The target is a UBC core domain-containing protein from Cyperoideae.

Target sequence: MSAYARRRLKQDFLELEKNPSSRIFGVLRNNDLMIWDVIICGPKDTPWEEGIFQLSLEFSEDYPHAPPIAKFISRMFHPNVFEDGTVCLDILLYNNCWTPAWSSYSLLIAIQSILCDPFIHSAANFEAAKLFDTDRRAYNRRVFEIVELSWNSEDLPFN

Starting minibinder sequence: SNTDGLNSAKQFLEFLAFMMKVGYPPRNIVKILDKFVEAVVEIAESDDPKVLKISEDKLKDVFKEYIDDEDIRDKVRDFSFELLEELYEEKLAL

The predicted pose of the binder on its target:
């Protein structure tokens, strides 16, 4: 890992630690700057509000010139999250959408924000996008189920 | 300086893991966590020598409001206070 990548990752992780009011919490997996274990609480006043979602960030040696891979470990039902938990956002997928001006803290804020404001036109989960667009009540029922599942996390990032 | 030494993220994750483990009804976890976050931030940032006591007293009221089971409430209080006291001692060491 380059000295520049290491310095930037330390900066970004410190930014996360200094902003606990975001309700996003993280630790380094095995003290490895390249892998973060993150808890994202759902946005207030939304169906996601009571959710406690575990997510991982995996960085490459090209950081900050390449984005991390963001993957929910918690079971998710969301238009912009693949079945395997991988977060599908333009800034993570298209080379010309990510810039080094993004911090991993600002990325995590964006991921938290899209929980209640999905991009349905380029969906990773078509069933979720369809319900969001055509039957919002059914969508919200599925979200409440996902929120309840998030409460049964047996492998929280602890130690 | 050693600002990297004050690991408040640990307190948040340990508190959250404890809440989920004791079988507390999960629907209020985020509200309680929000108040715990306020306590951690205030302890980390305040110069008031009474900040720990004030924060603990506020949390006691929060737990009474949101936790009906007395045994669970006592466990949550004791663990949360232990975490805040650890944070306060770390702050004083800086």
């Amino acid at each position: 890992m380059s000295a520049y990548a290491r310095r930037r990752l330390k900066q970004d992780f410190l930014e996360l630690e200094k902003n606990p009011s975001s309700r996003i919490f993280g630790v380094l997996r095995n003290n490895d700057l390249m892998i973060w274990d993150v808890i994202i609480c759902g946005p207030k006043d939304t169906p996601w509000e009571e959710g406690i979602f575990q997510l991982s960030l995996e960085f490459s040696e090209d950081y900050p010139h390449a984005p991390p891979i963001a993957k929910f470990i918690s079971r998710m039902f969301h238009p912009n999250v693949f079945e395997d938990g991988t977060v599908c956002l333009d800034i993570l997928l298209y080379n010309n959408c990510w810039t080094p001006a993004w911090s991993s803290y600002s990325l995590l804020i964006a991921i938290q924000s899209i929980l209640c404001d999905p991009f349905i036109h380029s969906a990773a989960n078509f069933e979720a996008a369809k319900l969001f667009d055509t039957d919002r009540r059914a969508y919200n029922r599925r979200v409440f189920e996902i929120v309840e599942l998030s409460w049964n996390s047996e492998d929280l990032p602890f130690n | 300086s050693n600002t990297d030494g004050l690991n408040s993220a640990k307190q948040f994750l340990e508190f959250l893991a404890f809440m989920m483990k004791v079988g507390y009804p999960p629907r209020n976890i985020v509200k309680i966590l929000d108040k715990f976050v306020e306590a951690v931030v205030e302890i980390a940032e305040s110069d008031d020598p009474k900040v720990l006591k004030i924060s603990e007293d506020k949390l006691k009221d929060v737990f009474k409001e949101y936790i009906d089971d007395e045994d669970i409430r006592d466990k949550v209080r004791d663990f949360s206070f232990e975490l805040l006291e650890e944070l306060y001692e770390e702050k004083l060491a800086l």

None of these binders has been made or tested, so every structure and binding effect described here is a prediction.

Problem: Is the binder predicted to bind worse after Ala9→Ile than the starting design does?

Solution: Yes, it is predicted to bind far worse. Ala9, in the binder's first helix, just grazes target Glu17 and Gly26. With isoleucine, the binder cannot be placed reliably on the target. The larger, branched side chain may be hard to accommodate in this sequence context. The starting sequence remains the working design.

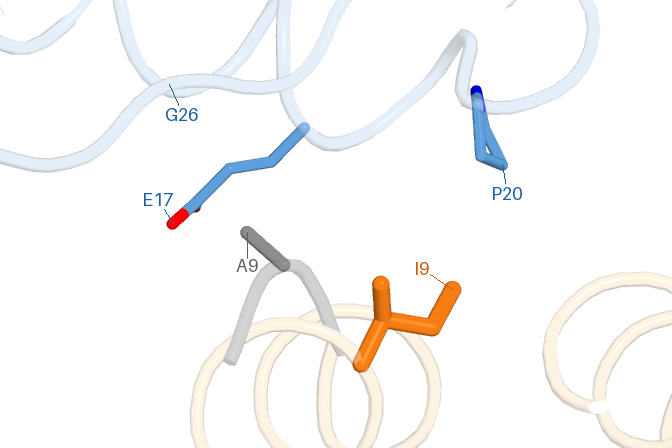
Ala9→Ile is shown with the old side chain in gray, the new one in orange, and target Glu17, Pro20 and Gly26 in blue. Each close-up shows one of several predicted models, with close polar atoms joined by dashes; some don't hold up in repeat predictions, and the text doesn't count them.

Problem: Is the Ser8→Leu candidate likely to gain or lose affinity for the target?

Solution: Likely neither; predicted affinity holds. Ser8 sits in a binder loop and has no lasting contact with the target. Leucine reaches target Pro20, but binder Leu13 loses target Val27 and binder Val37 loses target Phe25. The nonpolar gain and losses may cancel, and the substitution is set aside.

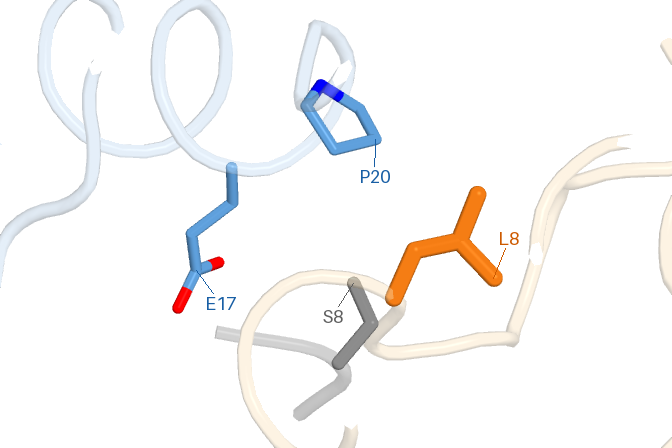
Ser8→Leu is shown with target Glu17 and Pro20.

Problem: What is Leu13→Gln likely to do to binding?

Solution: It is expected to diminish it. Leu13, in the binder's first helix, rests against target Phe25 and Val27, while the glutamine candidate yields no dependable bound arrangement. A polar amide is probably a poor substitute for hydrocarbon on this greasy patch. Leu13 stays.

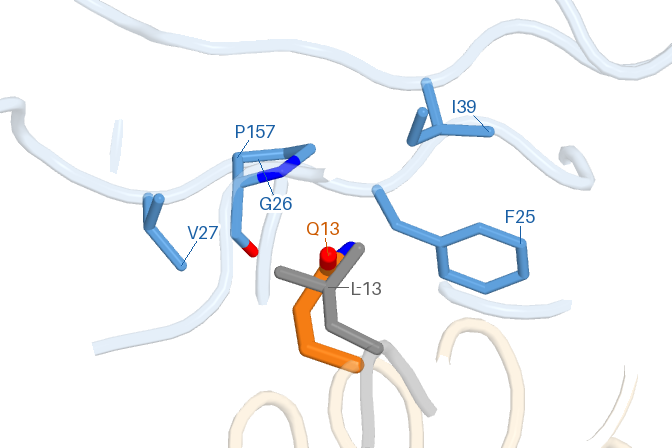
Leu13→Gln is overlaid on the working design's pose, with target Phe25, Gly26, Val27, Ile39 and Pro157.

Problem: Does Val37→Asn cost anything in binding to the target?

Solution: No cost is predicted; binding holds. Val37, in the binder's second helix, lies against target Pro20 and Phe25. Asparagine keeps the Phe25 contact and hydrogen-bonds to the backbone of Pro20. That bond may offset losses elsewhere: binder Phe12 leaves target Pro20, binder Leu33 leaves target Phe25, and binder Asp34 loses its salt bridge to target Lys44. The working design keeps valine.

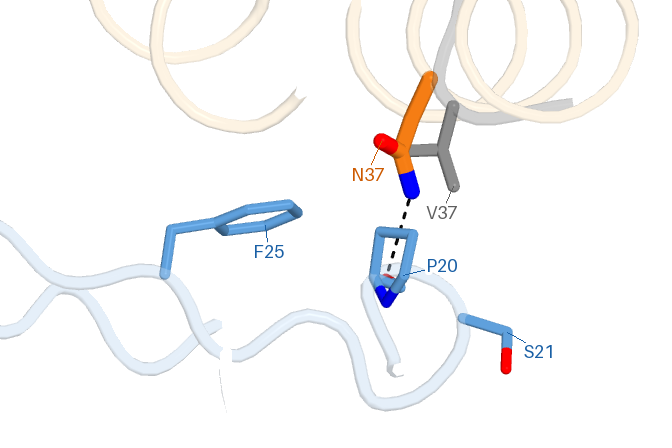
Val37→Asn is shown with target Pro20, Ser21 and Phe25.

Problem: Is the Leu13→Trp candidate a worse binder than the working design?

Solution: No, it is predicted to bind about the same. Tryptophan gives up leucine's contact with target Phe25, retains Val27 and reaches target Asp37, Ile39 and Phe158. Set beside the glutamine result, this suggests that hydrophobic character matters more here than exact size. Leucine is retained.

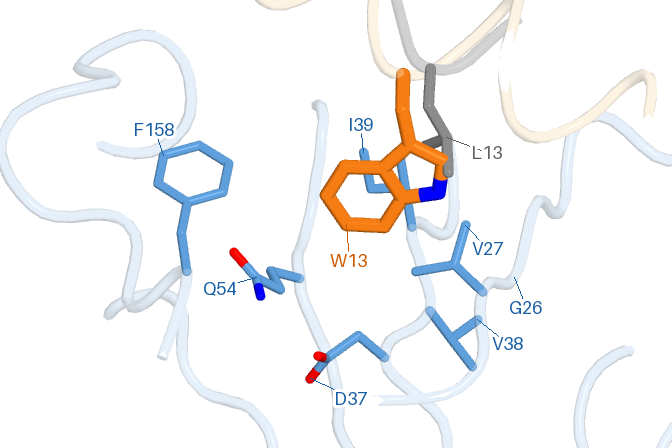
Leu13→Trp is shown among target residues including Val27, Asp37, Ile39 and Phe158.

Problem: Is the Phe12→Pro candidate likely to gain or lose affinity?

Solution: It is predicted to gain a great deal. Phe12, in the binder's first helix, touches target Pro20 and Phe25, whereas proline touches only Phe25. Binder Leu13 also loses target Val27, and binder Leu16 loses target Ile39, so the contacts do not explain the gain. Proline removes bulk and restricts the backbone near the start of the helix, which might let this segment seat better. Pro12 enters the working design.

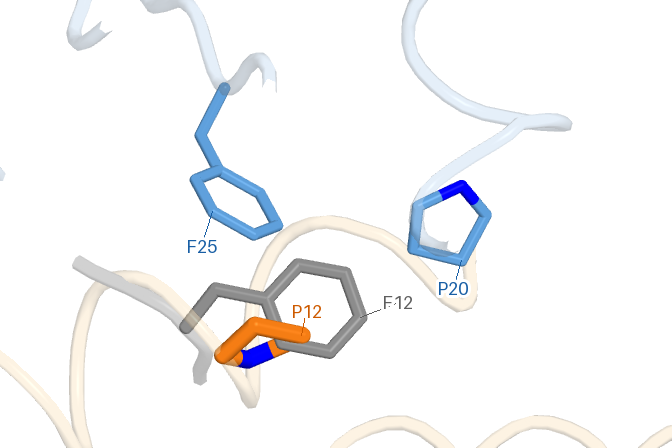
Phe12→Pro is shown with target Pro20 and Phe25.

Problem: With Pro12 in the binder, what is Val37→Asn likely to do to binding?

Solution: It is expected to diminish it sharply. Asparagine again hydrogen-bonds to the backbone of target Pro20, but now preserves none of valine's packing against Pro20 and Phe25. With the large ring gone from binder position 12, this patch may depend more on valine's nonpolar surface. A substitution that is neutral in one sequence can be costly in a close relative. Val37 stays.

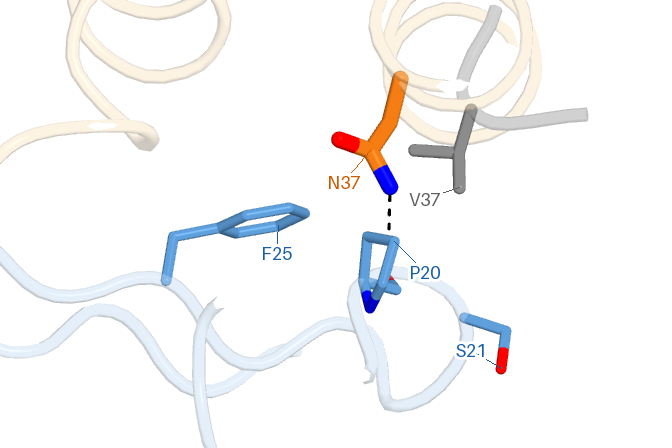
Val37→Asn is shown beside target Pro20, Ser21 and Phe25.

Problem: Does Met20→His cost anything in binding?

Solution: Yes, predicted binding weakens. In the working design, Met20 of the first helix only brushes target Trp151 and Ser153. Histidine hydrogen-bonds to their backbones and presses against target Trp151 and Leu156. Binder Ile29 also gains Trp151, while binder Val30 trades target Ile52 for Glu49. The added contacts do not account for the decline, though the new bonds may fail to repay the cost of stripping water from a polar ring. Methionine is kept.

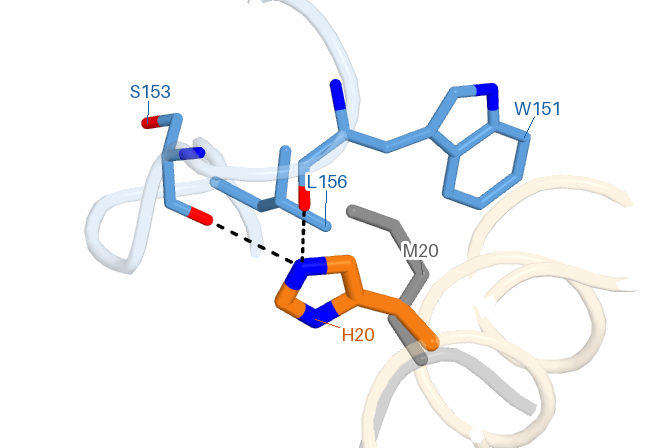
Met20→His is shown with target Trp151, Ser153 and Leu156.

Problem: Does Pro26→Tyr make a worse binder than the working design?

Solution: No, modelled binding is about the same. Pro26, early in the binder's second helix, leans on target Trp151, and tyrosine does likewise. The larger ring finds no further partner, which may be why it adds nothing. Proline remains.

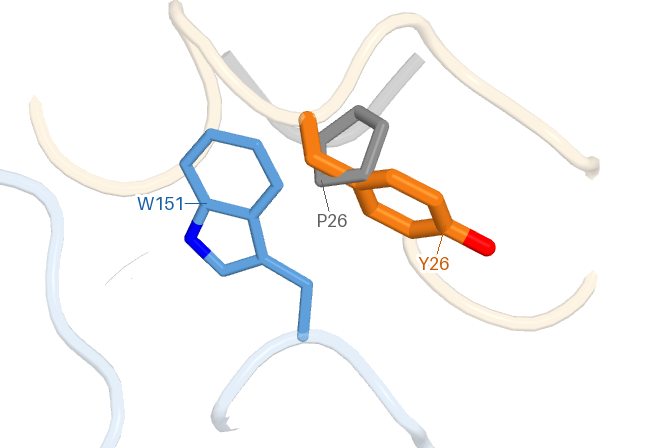
Pro26→Tyr is shown with target Trp151.

Problem: Should the Asp34→Gln candidate be expected to gain or lose affinity?

Solution: It is expected to lose a great deal. Asp34, in the binder's second helix, lies against target Arg23 and forms a salt bridge with it. Glutamine still touches the arginine but has no negative charge to pair with it. The charge pairing therefore appears to be what matters, and Asp34 stays.

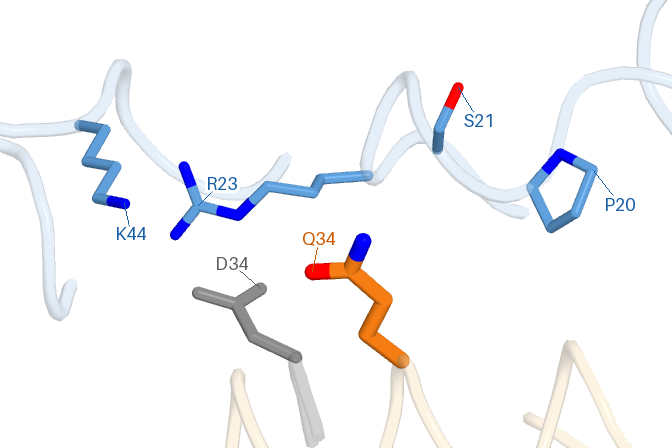
Asp34→Gln is shown with target Pro20, Ser21, Arg23 and Lys44.

Problem: What is Ser8→His likely to do to binding?

Solution: Likely nothing, by prediction. Ser8 in the binder's loop now skims target Glu17 and Pro20. Histidine settles against Pro20, but that closer contact apparently contributes little. The substitution is not carried forward.

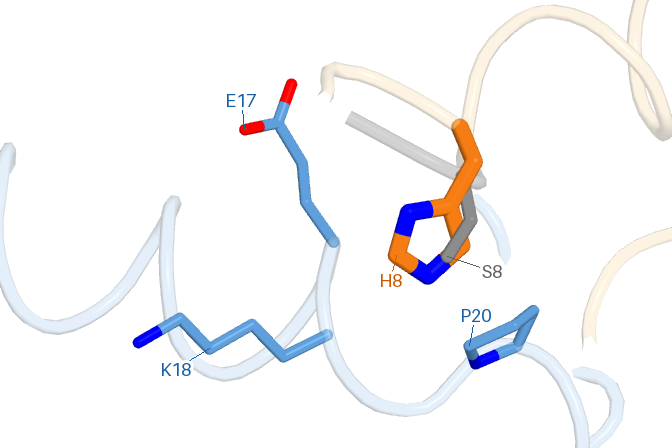
Ser8→His is shown with target Glu17, Lys18 and Pro20.

Problem: Is there any cost in binding from Ile54→Glu?

Solution: No, computed binding holds. Position 54 is in the binder's third helix, where neither side chain keeps contact with the target. That probably explains why even a switch from hydrophobic to charged makes little difference. The working design is unchanged.

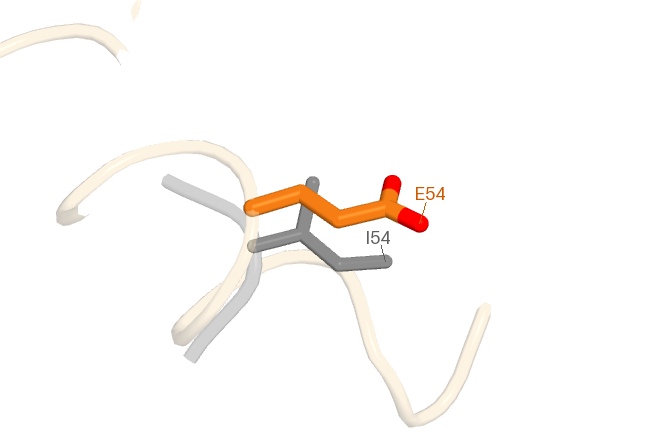
Ile54→Glu is shown with no target residue near enough to draw.

Problem: Is the binder worse after Asp4→Pro than the working design is?

Solution: No, it is predicted to bind about as well. Asp4, in the loop near the binder's N-terminus, makes only glancing contact with target Lys18, and proline has no persistent partner. There seems to be little to lose in this arrangement. Asp4 is retained.

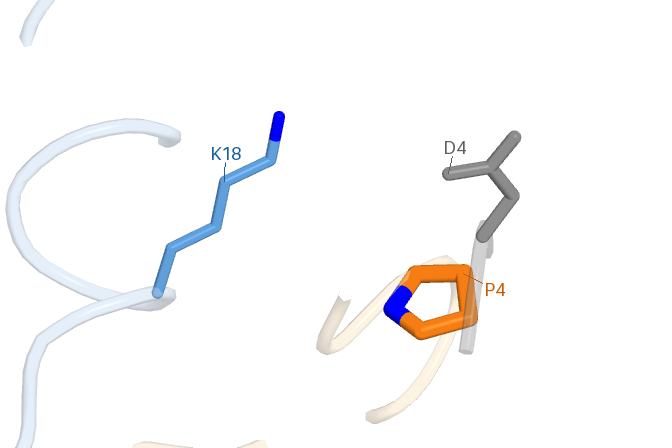
Asp4→Pro is shown with target Lys18.

Problem: With Pro12 in the binder, is the Ala9→Ile candidate likely to gain or lose affinity?

Solution: It is predicted to gain affinity. Alanine sits against target Glu17, which isoleucine only grazes, so the benefit may arise elsewhere. Binder Pro12 gains target Pro20, and binder Leu16 gains target Phe25 and Ile39, although binder Val37 loses Phe25. The same substitution is strongly unfavorable alongside binder Phe12, so proline plausibly supplies the room or backbone geometry that isoleucine needs. Ile9 joins the working design.

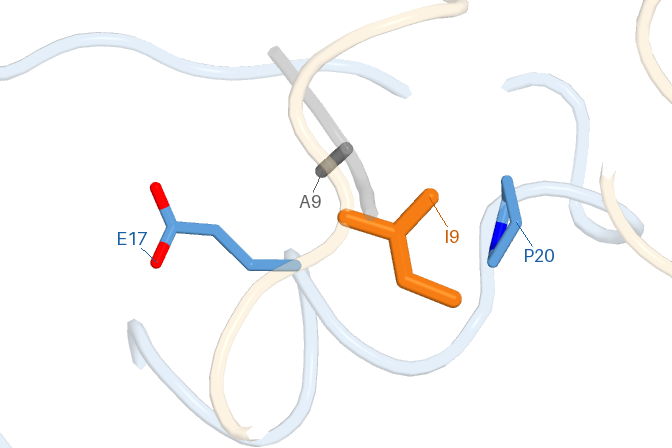
Ala9→Ile is shown with target Glu17 and Pro20.

Problem: With Ile9 and Pro12 in the binder, what is Ser8→Leu likely to do to binding?

Solution: It is expected to enhance it. Serine rests against target Glu17, whereas leucine lies on target Pro20 and forms a backbone-to-backbone hydrogen bond with Glu17. Nearby, binder Asn7 now touches and hydrogen-bonds to Glu17, and binder Asp4 forms a salt bridge with target Lys18. Binder Pro12 loses target Pro20 and binder Leu16 loses target Phe25, but the better-anchored loop seems to outweigh this. Leu8, neutral in the starting sequence, is now carried forward.

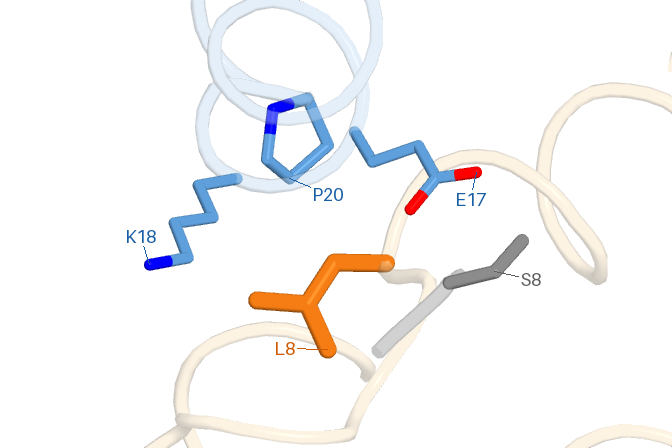
Ser8→Leu is shown with target Glu17, Lys18 and Pro20, with the previous binder overlaid on the new pose.

Problem: Does Asn7→Lys cost anything in binding to the target?

Solution: Yes, binding is predicted to weaken. Lysine in this binder loop still touches target Glu17, but it loses asparagine's hydrogen bond and forms no salt bridge despite its positive charge. A new backbone hydrogen bond between binder Ile9 and Glu17 apparently does not compensate. The short amide probably fits the geometry better than a long, flexible side chain, and Asn7 stays.

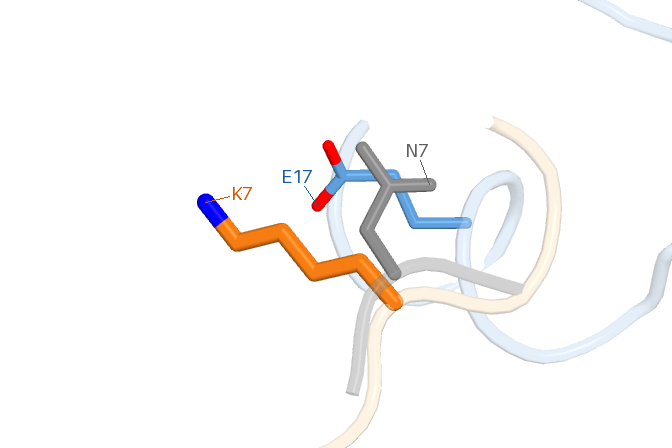
Asn7→Lys is shown with target Glu17.

The best design of the series carries Ser8→Leu + Ala9→Ile + Phe12→Pro. It is predicted to bind far better than the starting design, and its interface is modelled with confidence.

Final sequence: SNTDGLNLIKQPLEFLAFMMKVGYPPRNIVKILDKFVEAVVEIAESDDPKVLKISEDKLKDVFKEYIDDEDIRDKVRDFSFELLEELYEEKLAL

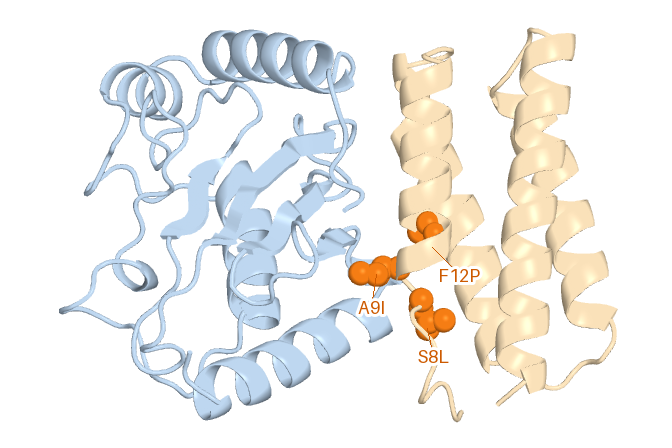
The final complex is shown with the target in pale blue, the binder in pale orange, and the side chains that differ from the start as orange spheres.

The predictions favor a binder that covers the target's nonpolar surface around Pro20 and Phe25. Binder Ile9, Pro12, Leu13, Leu33 and Val37 gather around Phe25, while Leu8, Ile9 and Val37 meet Pro20. Proline is strongly preferred to phenylalanine at binder position 12. Isoleucine at 9 helps once that proline is present, and leucine at 8 helps once both are. Position 13 favors a hydrophobic side chain and tolerates one as large as tryptophan.

The modelled packing continues with binder Leu16, Met20, Ile29 and Val30 around target Ile52, and binder Met20, Pro26 and Arg27 against target Trp151. Among the polar contacts, the predictions favor a negative charge at binder position 34 facing target Arg23, and a short hydrogen-bonding side chain at position 7 facing target Glu17. Salt bridges also link binder Asp4 to target Lys18 and binder Lys31 to target Glu50, though no candidate isolates their value.

The predictions disfavor glutamine at binder positions 13 and 34, histidine at 20, lysine at 7, isoleucine at 9 alongside Phe12, and asparagine at 37 alongside Pro12. Overall, they favor keeping the binder's central contacts nonpolar, even where a polar replacement offers a new hydrogen bond.